The target is a bacterial YgiT-type zinc finger domain-containing protein.

Target sequence: MRNYPVESFEERMINYTVEVDGQLYLIEHVPARVCLETGEQLFSLETVERIQDIIDRQPCPNRIMETPVYDFAA

Starting antibody Fv, with heavy (HC) and light (LC) chains each numbered sequentially: VH: EVQLVQSGAEVKKPGSSVKVSCKASGGSRSTFDASWVRQAPGQGLEWMGVIIALFGRLDYAQKFQGRVTITADESTSTAYMELSSLRSEDTAVYYCARHRLRENGFWLLYWGQGTLVTVSS VL: NFMLTQPHSVSESPGKTVTISCTRSSGDGGGDLLQWYQQRPGSAPTTVIYRGDQRPSGVPDRFSGSIDSSSNSASLTISGLKTEDEADYYCQSIDEFLYRAVFGGGTKLTVL

Backbone model:
Amino acid sequence: MRNYPVESFEERMINYTVEVDGQLYLIEHVPARVCLETGEQLFSLETVERIQDIIDRQPCPNRIMETPVYDFAA
Amino acid sequence: EVQLVQSGAEVKKPGSSVKVSCKASGGSRSTFDASWVRQAPGQGLEWMGVIIALFGRLDYAQKFQGRVTITADESTSTAYMELSSLRSEDTAVYYCARHRLRENGFWLLYWGQGTLVTVSS
Amino acid sequence: NFMLTQPHSVSESPGKTVTISCTRSSGDGGGDLLQWYQQRPGSAPTTVIYRGDQRPSGVPDRFSGSIDSSSNSASLTISGLKTEDEADYYCQSIDEFLYRAVFGGGTKLTVL
């Protein structure tokens, strides 16, 4: 069980990236409580549910971003 | 709308383990969270732990630390709770519960039907 | 950490109003989300109040919740009491960011 001192966190808006079932998601402006000592990001239950809803519903994205992809053997 | 369907009742001997499943149905894809709560006969609700699979977040109540293992299989939208070294006082109904964003952006806790685990010699 | 204390039982007549209290034993409950659950015999719990005073769709408006920060307590109020309201009621605090939960001991409501 972890204990987090209250003063070790800062509220931030972050970009969240994750890969689920081969699909990469970038979700911008996610509110997070960030641990200043470790960089660990905590999300409220409401934020978690909203991220899960985006991944589950796969709505039309606000924009598409091109990103380079590299093969490790190249 | 989500339904949580749990595995059937089990009768176990002391010292053994039990693994209860909780499947979310309703057409949702892959992401999964579950809280586990138990209730001994005639007693109140007791929180056991939580998993938020997407973030790799897992936490257990101190009372169960070392005996409980909570896992999730996102591909089948199923969570599991395994309790080891069973004793007679572990006889209880075990519930899974899931969080859901609803109305004005707040989530509600939805409950499975419960799984009775009876530990007896 | 802390405990949530509820009366063991309350009773009241049909048509009347009952209030069930939930008191935090120590610490500041700020930032925690507070829920109330109803559990009828043989059934899984259902949510009747979330975030202290919000009512899920389908819950009658005679159920209401309130928070009293000065006394570190919350209340569930049921007006116009009906016999089907006879159940066990649990309060619960959830840490919004750590997802750790604490349940009150439960209150048996008898409708006479």
């Amino acid at each position: 069980m972890r204990n987090y001192p209250v003063e070790s966190f800062e509220e931030r808006m972050i970009n969240y990236t994750v890969e689920v079932d081969g699909q990469l998601y970038l979700i911008e402006h996610v509110p997070a409580r960030v641990c200043l000592e470790t960089g660990e990001q905590l999300f409220s239950l409401e934020t978690v549910e909203r991220i899960q809803d985006i991944i589950d519903r796969q709505p039309c994205p606000n924009r598409i971003m091109e990103t380079p992809v590299y093969d490790f053997a190249a | 709308e989500v339904q949580l369907v749990q595995s059937g009742a089990e009768v176990k001997k002391p010292g053994s383990s039990v693994k209860v499943s909780c499947k979310a149905s309703g057409g949702s894809r892959s992401t999964f969270d579950a809280s586990w709560v138990r209730q001994a006969p005639g007693q109140g609700l007791e929180w056991m732990g939580v998993i938020i699979a997407l973030f790799g977040r897992l936490d257990y109540a101190q009372k169960f630390q070392g005996r409980v293992t909570i896992t999730a299989d996102e591909s089948t939208s199923t969570a599991y709770m395994e309790l080891s070294s069973l004793r007679s006082e572990d006889t209880a109904v075990y519930y899974c519960a899931r969080h859901r964003l609803r109305e004005n952006g707040f989530w509600l806790l939805y409950w499975g039907q419960g799984t009775l685990v009876t530990v007896s010699s | 950490n802390f405990m949530l204390t509820q009366p063991h039982s309350v009773s009241e007549s049909p048509g009347k109003t009952v209030t069930i209290s939930c008191t935090r034993s120590s610490g500041d409950g700020g930032g925690d989300l507070l829920q109330w659950y109803q559990q009828r015999p043989g059934s899984a719990p259902t949510t009747v109040i979330y975030r202290g005073d919000q009512r899920p769709s389908g819950v009658p408006d005679r159920f209401s919740g309130s928070i009293d920060s000065s006394s570190n307590s919350a209340s569930l109020t049921i007006s116009g009491l009906k016999t089907e309201d006879e159940a066990d009621y649990y309060c619960q605090s959830i840490d919004e960011f750590l997802y750790r939960a604490v349940f009150g001991g439960g209150t048996k409501l008898t409708v006479l």

All structures and binding effects described here are predicted by computation; none is measured.

## Round 1

The starting design, the initial reference, receives HC T31S, F55I and N104G. HC T31 contacts target Q52 and I55 and hydrogen-bonds to D56. HC F55, in CDR-H2, lies against target Y16, F43, V48 and I51, while HC N104 has no stable partner.

Predicted binding is essentially unchanged. HC S31 keeps only target Q52, and HC I55 keeps target F43 and V48. New contacts from neighboring HC L54 may compensate.

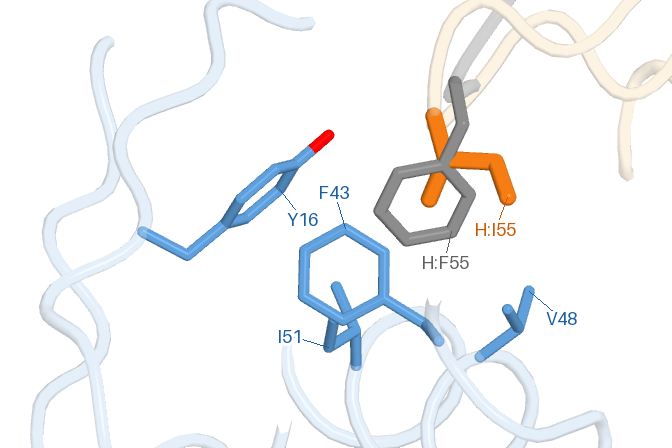
HC F55I beside target Y16, F43, V48 and I51, with the old side chain gray, the new orange and the target blue. Each close-up shows one of several predicted models, with close polar atoms joined by dashes; the text counts only contacts that most of the models share.

## Round 2

HC L54N and R57Q accompany LC L33P and Y99H. HC L54 touches target I55, and HC R57 forms a salt bridge with target E40. LC L33 grazes target L45, while LC Y99 contacts it and hydrogen-bonds to the target's F43 backbone.

Computed binding goes down sharply, and the complex cannot be reliably modelled. Losing both nonpolar contact and a charge pair could explain this, but no mutation is isolated.

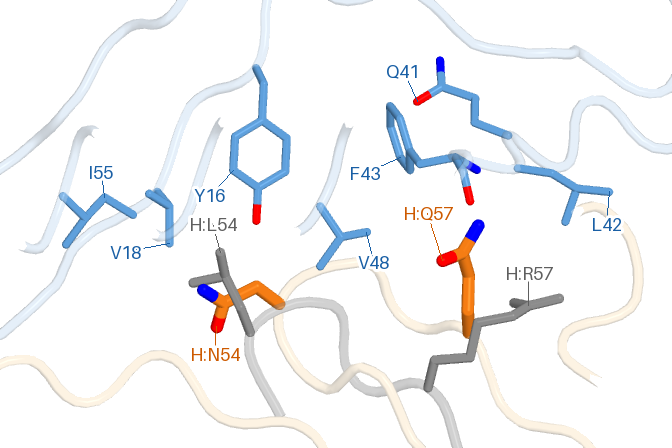
HC L54N and R57Q near target Y16, F43, V48 and I55.

## Round 3

HC F55I alone replaces the ring facing target Y16, F43, V48 and I51.

The mutation is predicted to be tolerated. Isoleucine retains target F43 and V48, and the HC L54 backbone gains a hydrogen bond to target Y16. This hydrophobic patch apparently does not require an aromatic partner.

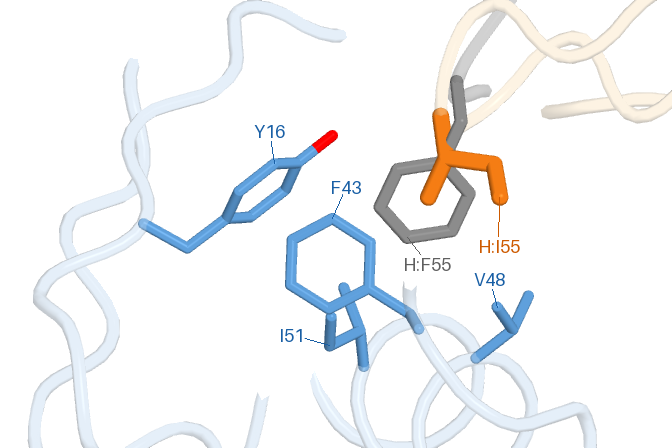
HC F55I with target Y16, F43, V48 and I51.

## Round 4

HC G105D and W107G, in CDR-H3, join LC I94L. HC G105 brushes target E46, and HC W107 rests against target L45, which LC I94 only just reaches.

Predicted binding is improved, and this design becomes the reference. LC L94 and HC F106 now contact target L45, while HC R102 gains a backbone hydrogen bond to target E49 and a salt bridge to D56. Removing the tryptophan may let the loop settle, outweighing repulsion between HC D105 and target E49, though the mutations' contributions cannot be separated.

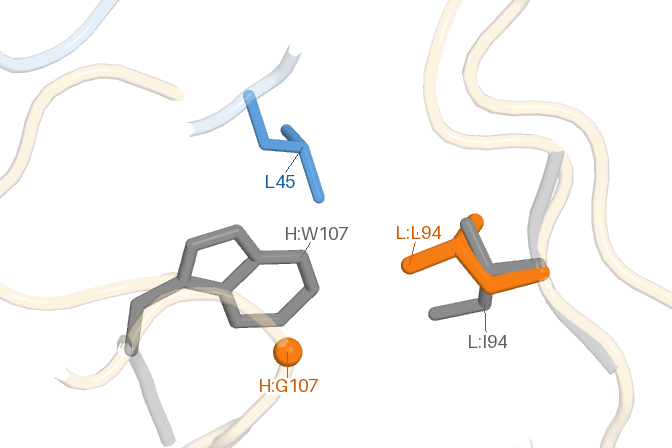
HC W107G and LC I94L around target L45, with the old binder overlaid on the new pose.

## Round 5

HC R29F and N104G come with LC F97Y and Y99F. HC R29 pairs with target D56, and the HC N104 backbone bonds to target E49. LC F97 covers target R33, L42, F43 and S44, while LC Y99 engages target F43 and L45.

The combination is expected to hurt. LC Y97 preserves its contacts, but LC F99 lacks the hydroxyl for bonding to target F43, and both mutated HC positions disengage. HC R57 and R102 also lose their polar links, suggesting a cumulative cost.

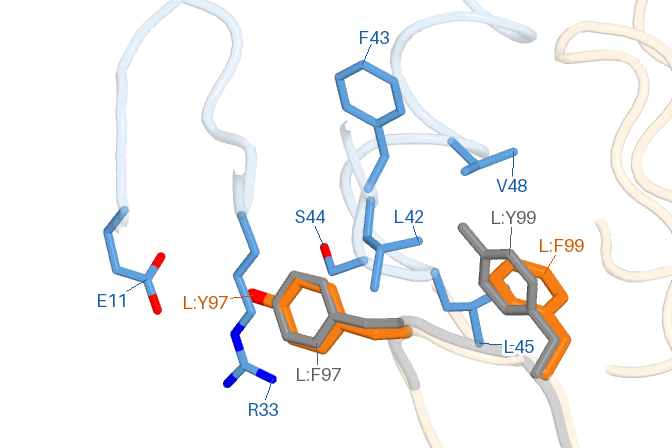
LC F97Y and Y99F against target R33, L42, F43, S44 and L45.

## Round 6

The mutations are HC L54F, R100N and F106N. HC L54 contacts target Q52 and I55, HC R100 skims target E49, and HC F106 covers target L45 and E46.

Computed binding goes down. Although HC F54 additionally reaches target V18 and V20, HC N106 makes only glancing contact, and HC R102 releases target E49 and D56. A looser CDR-H3 probably outweighs the added packing.

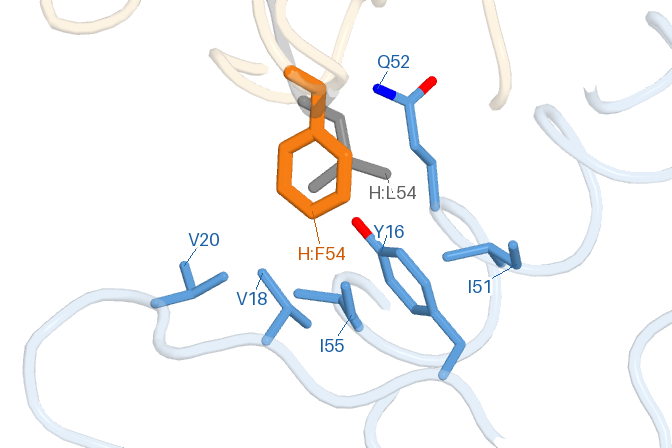
HC L54F among target V18, V20, Q52 and I55.

## Round 7

HC F32I and E103G are combined with LC E96Y and V102I. HC F32 touches target V48 and E49, and the HC E103 backbone bonds to the latter. LC E96 contacts target S44 and shares a backbone hydrogen bond with L45; LC V102 has no lasting contact.

Predicted binding is reduced. LC Y96 adds a hydrogen bond to target E46, but both mutated HC positions and HC R102 let go of target E49, plausibly the greater loss.

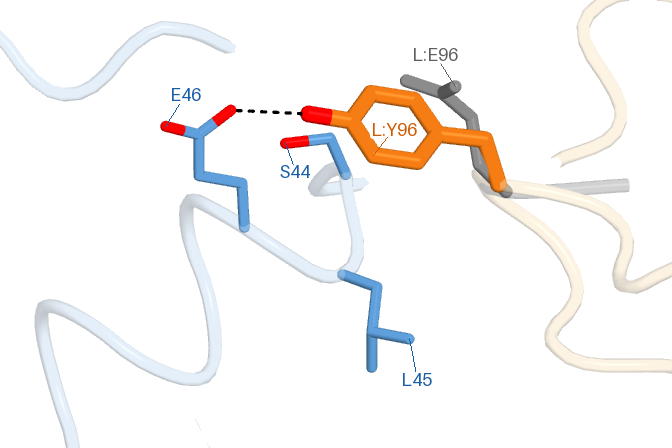
LC E96Y beside target S44, L45 and E46.

## Round 8

HC F55L and R100F accompany LC Y99E and R100A. HC F55 occupies the hydrophobic patch, and HC R100 grazes target E49. LC Y99 holds target F43 and L45, whereas LC R100 has no consistent partner.

The set is predicted to be severely damaging, and no dependable binding geometry emerges. One possible cause is the charge of LC E99 beside the target's nonpolar side chains.

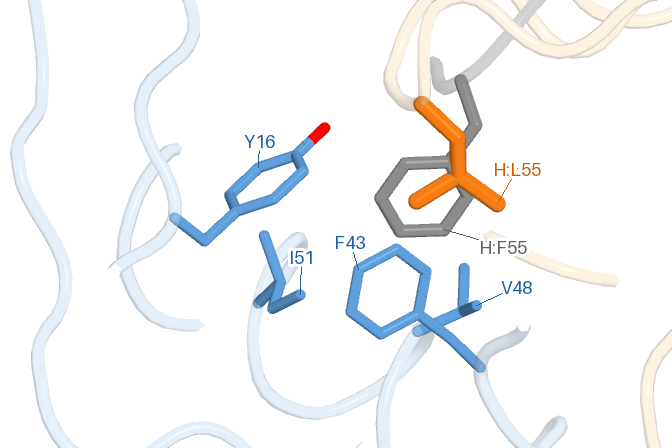
HC F55L with target Y16, F43, V48 and I51.

## Round 9

HC L54Y and F55Q join LC Y99T and R100L. The original HC pair spans the hydrophobic patch and target Q52 and I55. LC Y99 meets target F43 and L45, while LC R100 is unengaged.

Computed binding drops steeply, leaving the antibody's placement uncertain. Glutamine may suit the patch poorly, and threonine is probably too short to replace tyrosine.

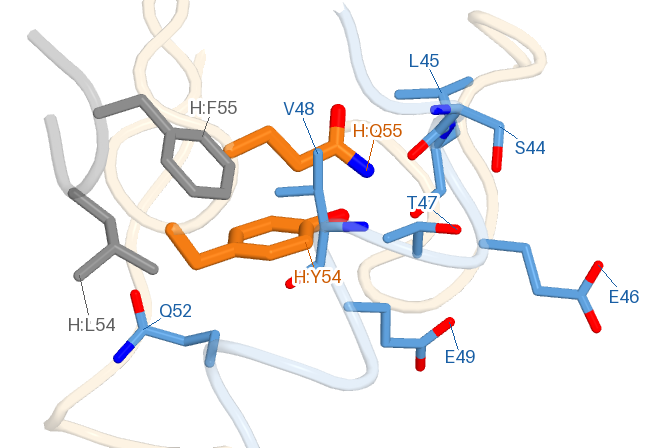
HC L54Y and F55Q overlaid on the reference pose, with target S44 through E49 and Q52.

## Round 10

This round combines HC R29L and F106G with LC E96D. HC R29 pairs with target D56, HC F106 covers target L45 and E46, and LC E96 meets target S44 and L45.

Predicted binding is reduced. LC D96 and HC G106 each gain a hydrogen bond, but the HC R29 salt bridge disappears and both HC 106 and LC L94 lose their packing against target L45. Those losses likely dominate.

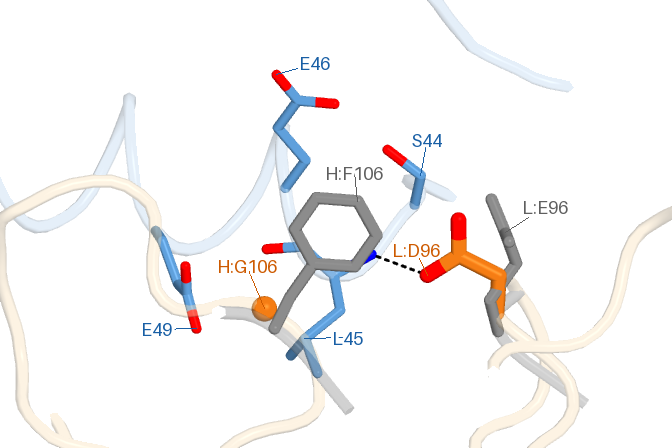
LC E96D and HC F106G near target S44, L45, E46 and E49.

## Round 11

HC D105F replaces an aspartate lying close to the like-charged target E49.

The mutation is expected to hurt greatly. With no trustworthy model of the complex, contacts cannot explain why; a bulky hydrophobic ring may disturb the shape of CDR-H3.

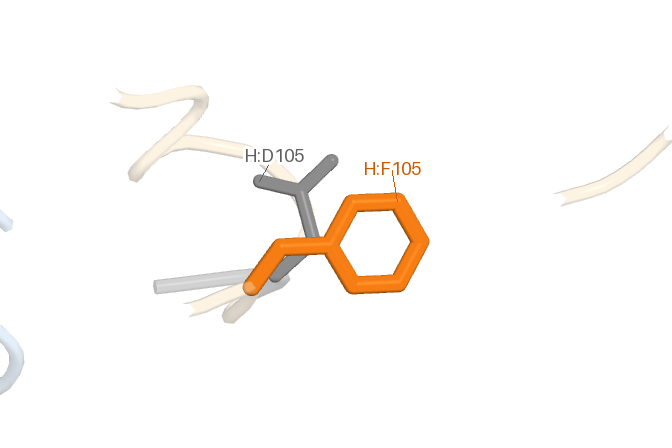
HC D105F overlaid on the reference pose, with no target residue near enough to draw.

## Round 12

HC F55G, L101N and F106W are made together. HC F55 faces the hydrophobic patch, HC L101 touches target E49 and Q52, and HC F106 covers target L45 and E46.

Computed binding goes down. HC W106 extends to target E49, but HC G55 offers only a backbone bond to target Y16, HC N101 makes faint contact, and HC R102 disengages. Lost hydrophobic packing and weaker loop anchoring may both contribute.

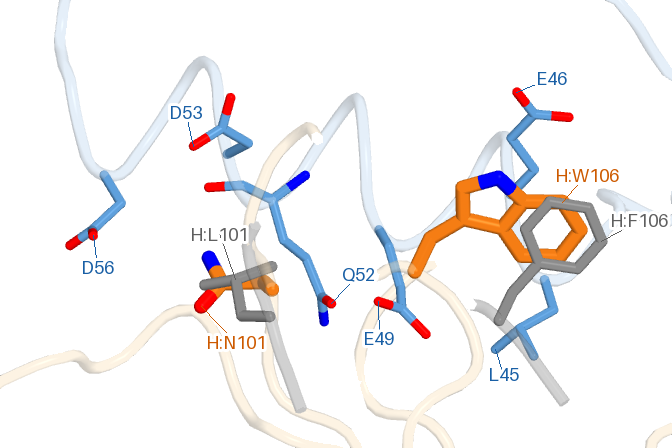
HC L101N and F106W beside target L45, E46, E49, Q52 and D53.

## Round 13

HC F55I is applied to the round 4 reference, where the ring still touches target Y16, F43, V48 and I51.

Predicted binding stays about level. Isoleucine keeps only target V48, suggesting that partial coverage of the patch suffices.

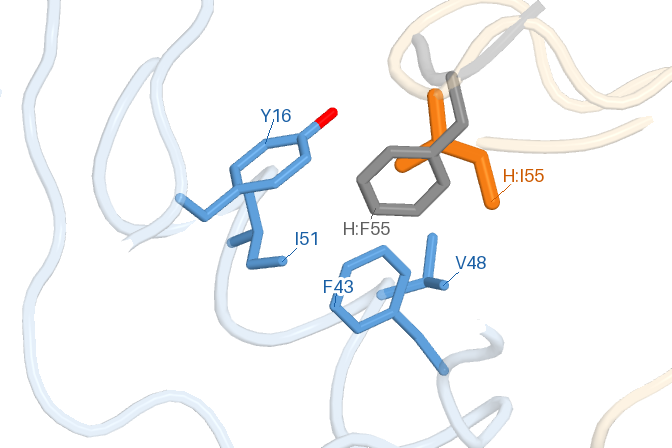
HC F55I facing target Y16, F43, V48 and I51.

## Round 14

LC E96D alone shortens the CDR-L3 residue that contacts target S44 and pairs with the L45 backbone.

The mutation is predicted to be advantageous and enters the reference. Aspartate keeps both interactions and adds a hydrogen bond to the target's L45 backbone, while the HC F106 backbone gains one to target E49. The shorter side chain probably positions its carboxylate better at the start of the target helix. In round 10, the accompanying mutations apparently masked this benefit.

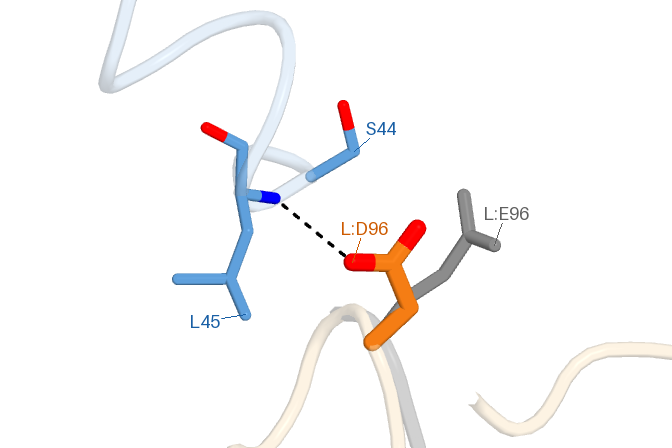
LC E96D with target S44 and L45.

## Round 15

HC D105F is made in the updated reference, where the aspartate's backbone bonds to target E49 despite their like charges.

Predicted binding is reduced. The backbone bond survives and the repulsion disappears, so contacts do not account for the result. As in round 11, the loop may accommodate phenylalanine poorly.

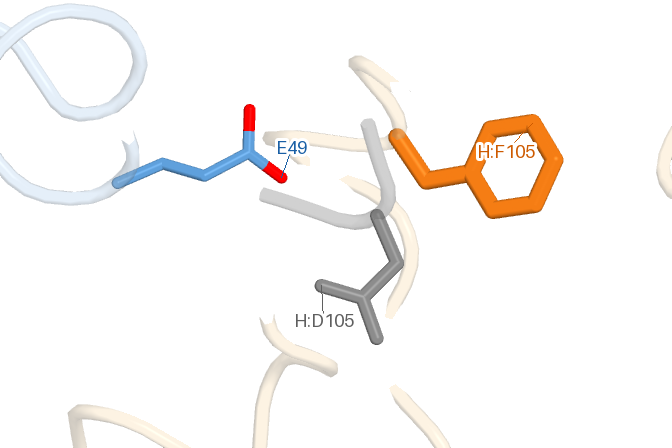
HC D105F beside target E49.

## Round 16

HC F55I replaces a ring that now contacts target Y16, F43 and V48.

Computed binding scarcely moves. Isoleucine retains target F43 and V48, and HC L54 picks up target Y16, I51 and Q52, perhaps compensating for its smaller neighbor.

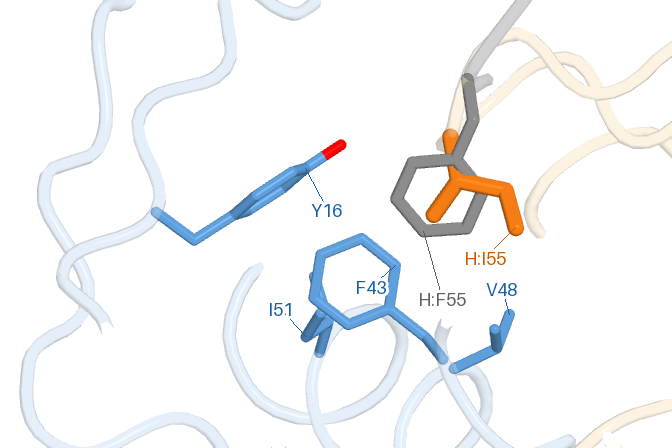
HC F55I near target Y16, F43, V48 and I51.

## Round 17

HC T31S, D33L, I52L and F55I are combined. Of the original residues, only HC F55 makes steady contact, with target Y16, F43 and V48.

Computed binding goes up, making this the reference. The HC S31 backbone bonds to target Q52, HC L33 brushes target L45, HC L52 takes over target V48, and HC I55 contacts target Y16 and F43. Because HC T31S and F55I appeared in neutral variants earlier, the leucines may supply the gain by matching this nonpolar surface, though neither is tested alone.

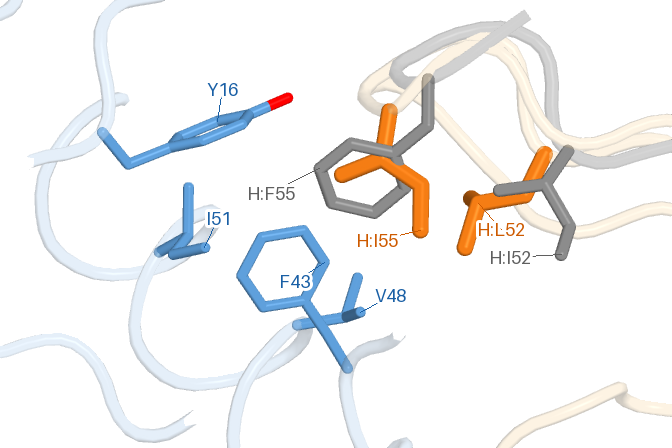
HC F55I and I52L against target Y16, F43, V48 and I51.

## What the predictions favor

The round 17 design is the best, with predicted binding far above that of the start. It carries HC T31S, D33L, I52L, F55I, G105D and W107G, plus LC I94L and E96D.

Final sequence: VH: EVQLVQSGAEVKKPGSSVKVSCKASGGSRSSFLASWVRQAPGQGLEWMGVILALIGRLDYAQKFQGRVTITADESTSTAYMELSSLRSEDTAVYYCARHRLRENDFGLLYWGQGTLVTVSS VL: NFMLTQPHSVSESPGKTVTISCTRSSGDGGGDLLQWYQQRPGSAPTTVIYRGDQRPSGVPDRFSGSIDSSSNSASLTISGLKTEDEADYYCQSLDDFLYRAVFGGGTKLTVL

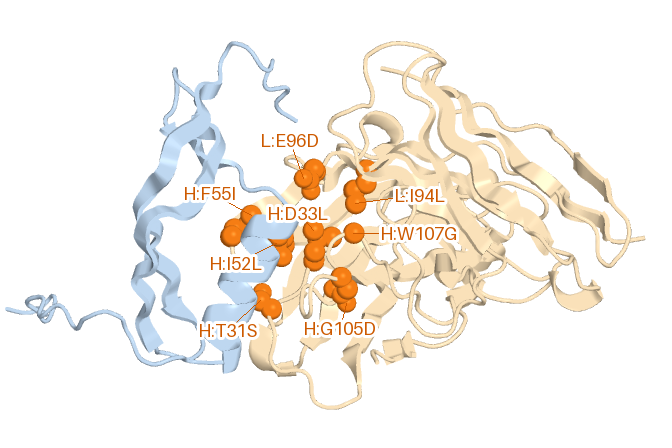
The final complex, with the target pale blue, the binder pale orange and mutated side chains as orange spheres.

The predictions favor hydrophobic cover for target L45, supplied by HC L101, HC F106 and LC Y99, and CDR-H3 backbone hydrogen bonds to target E49. Aspartate at LC 96 is the only gain isolated by a single mutation; beside it, aromatic LC F97 spans target R33 and L42 through S44. The patch around target Y16, F43 and V48 accepts phenylalanine or isoleucine at HC 55, with leucine at HC 52 alongside. Arginines at HC 29 and 57 complement target D21 and E40.

The clearest mutation to avoid is HC D105F. Every variant replacing LC Y99 or HC F106, or placing glycine or glutamine at HC 55, also has lower predicted binding, although always alongside other mutations. Added contacts elsewhere are not expected to repay a loosened hold on target L45 and E49.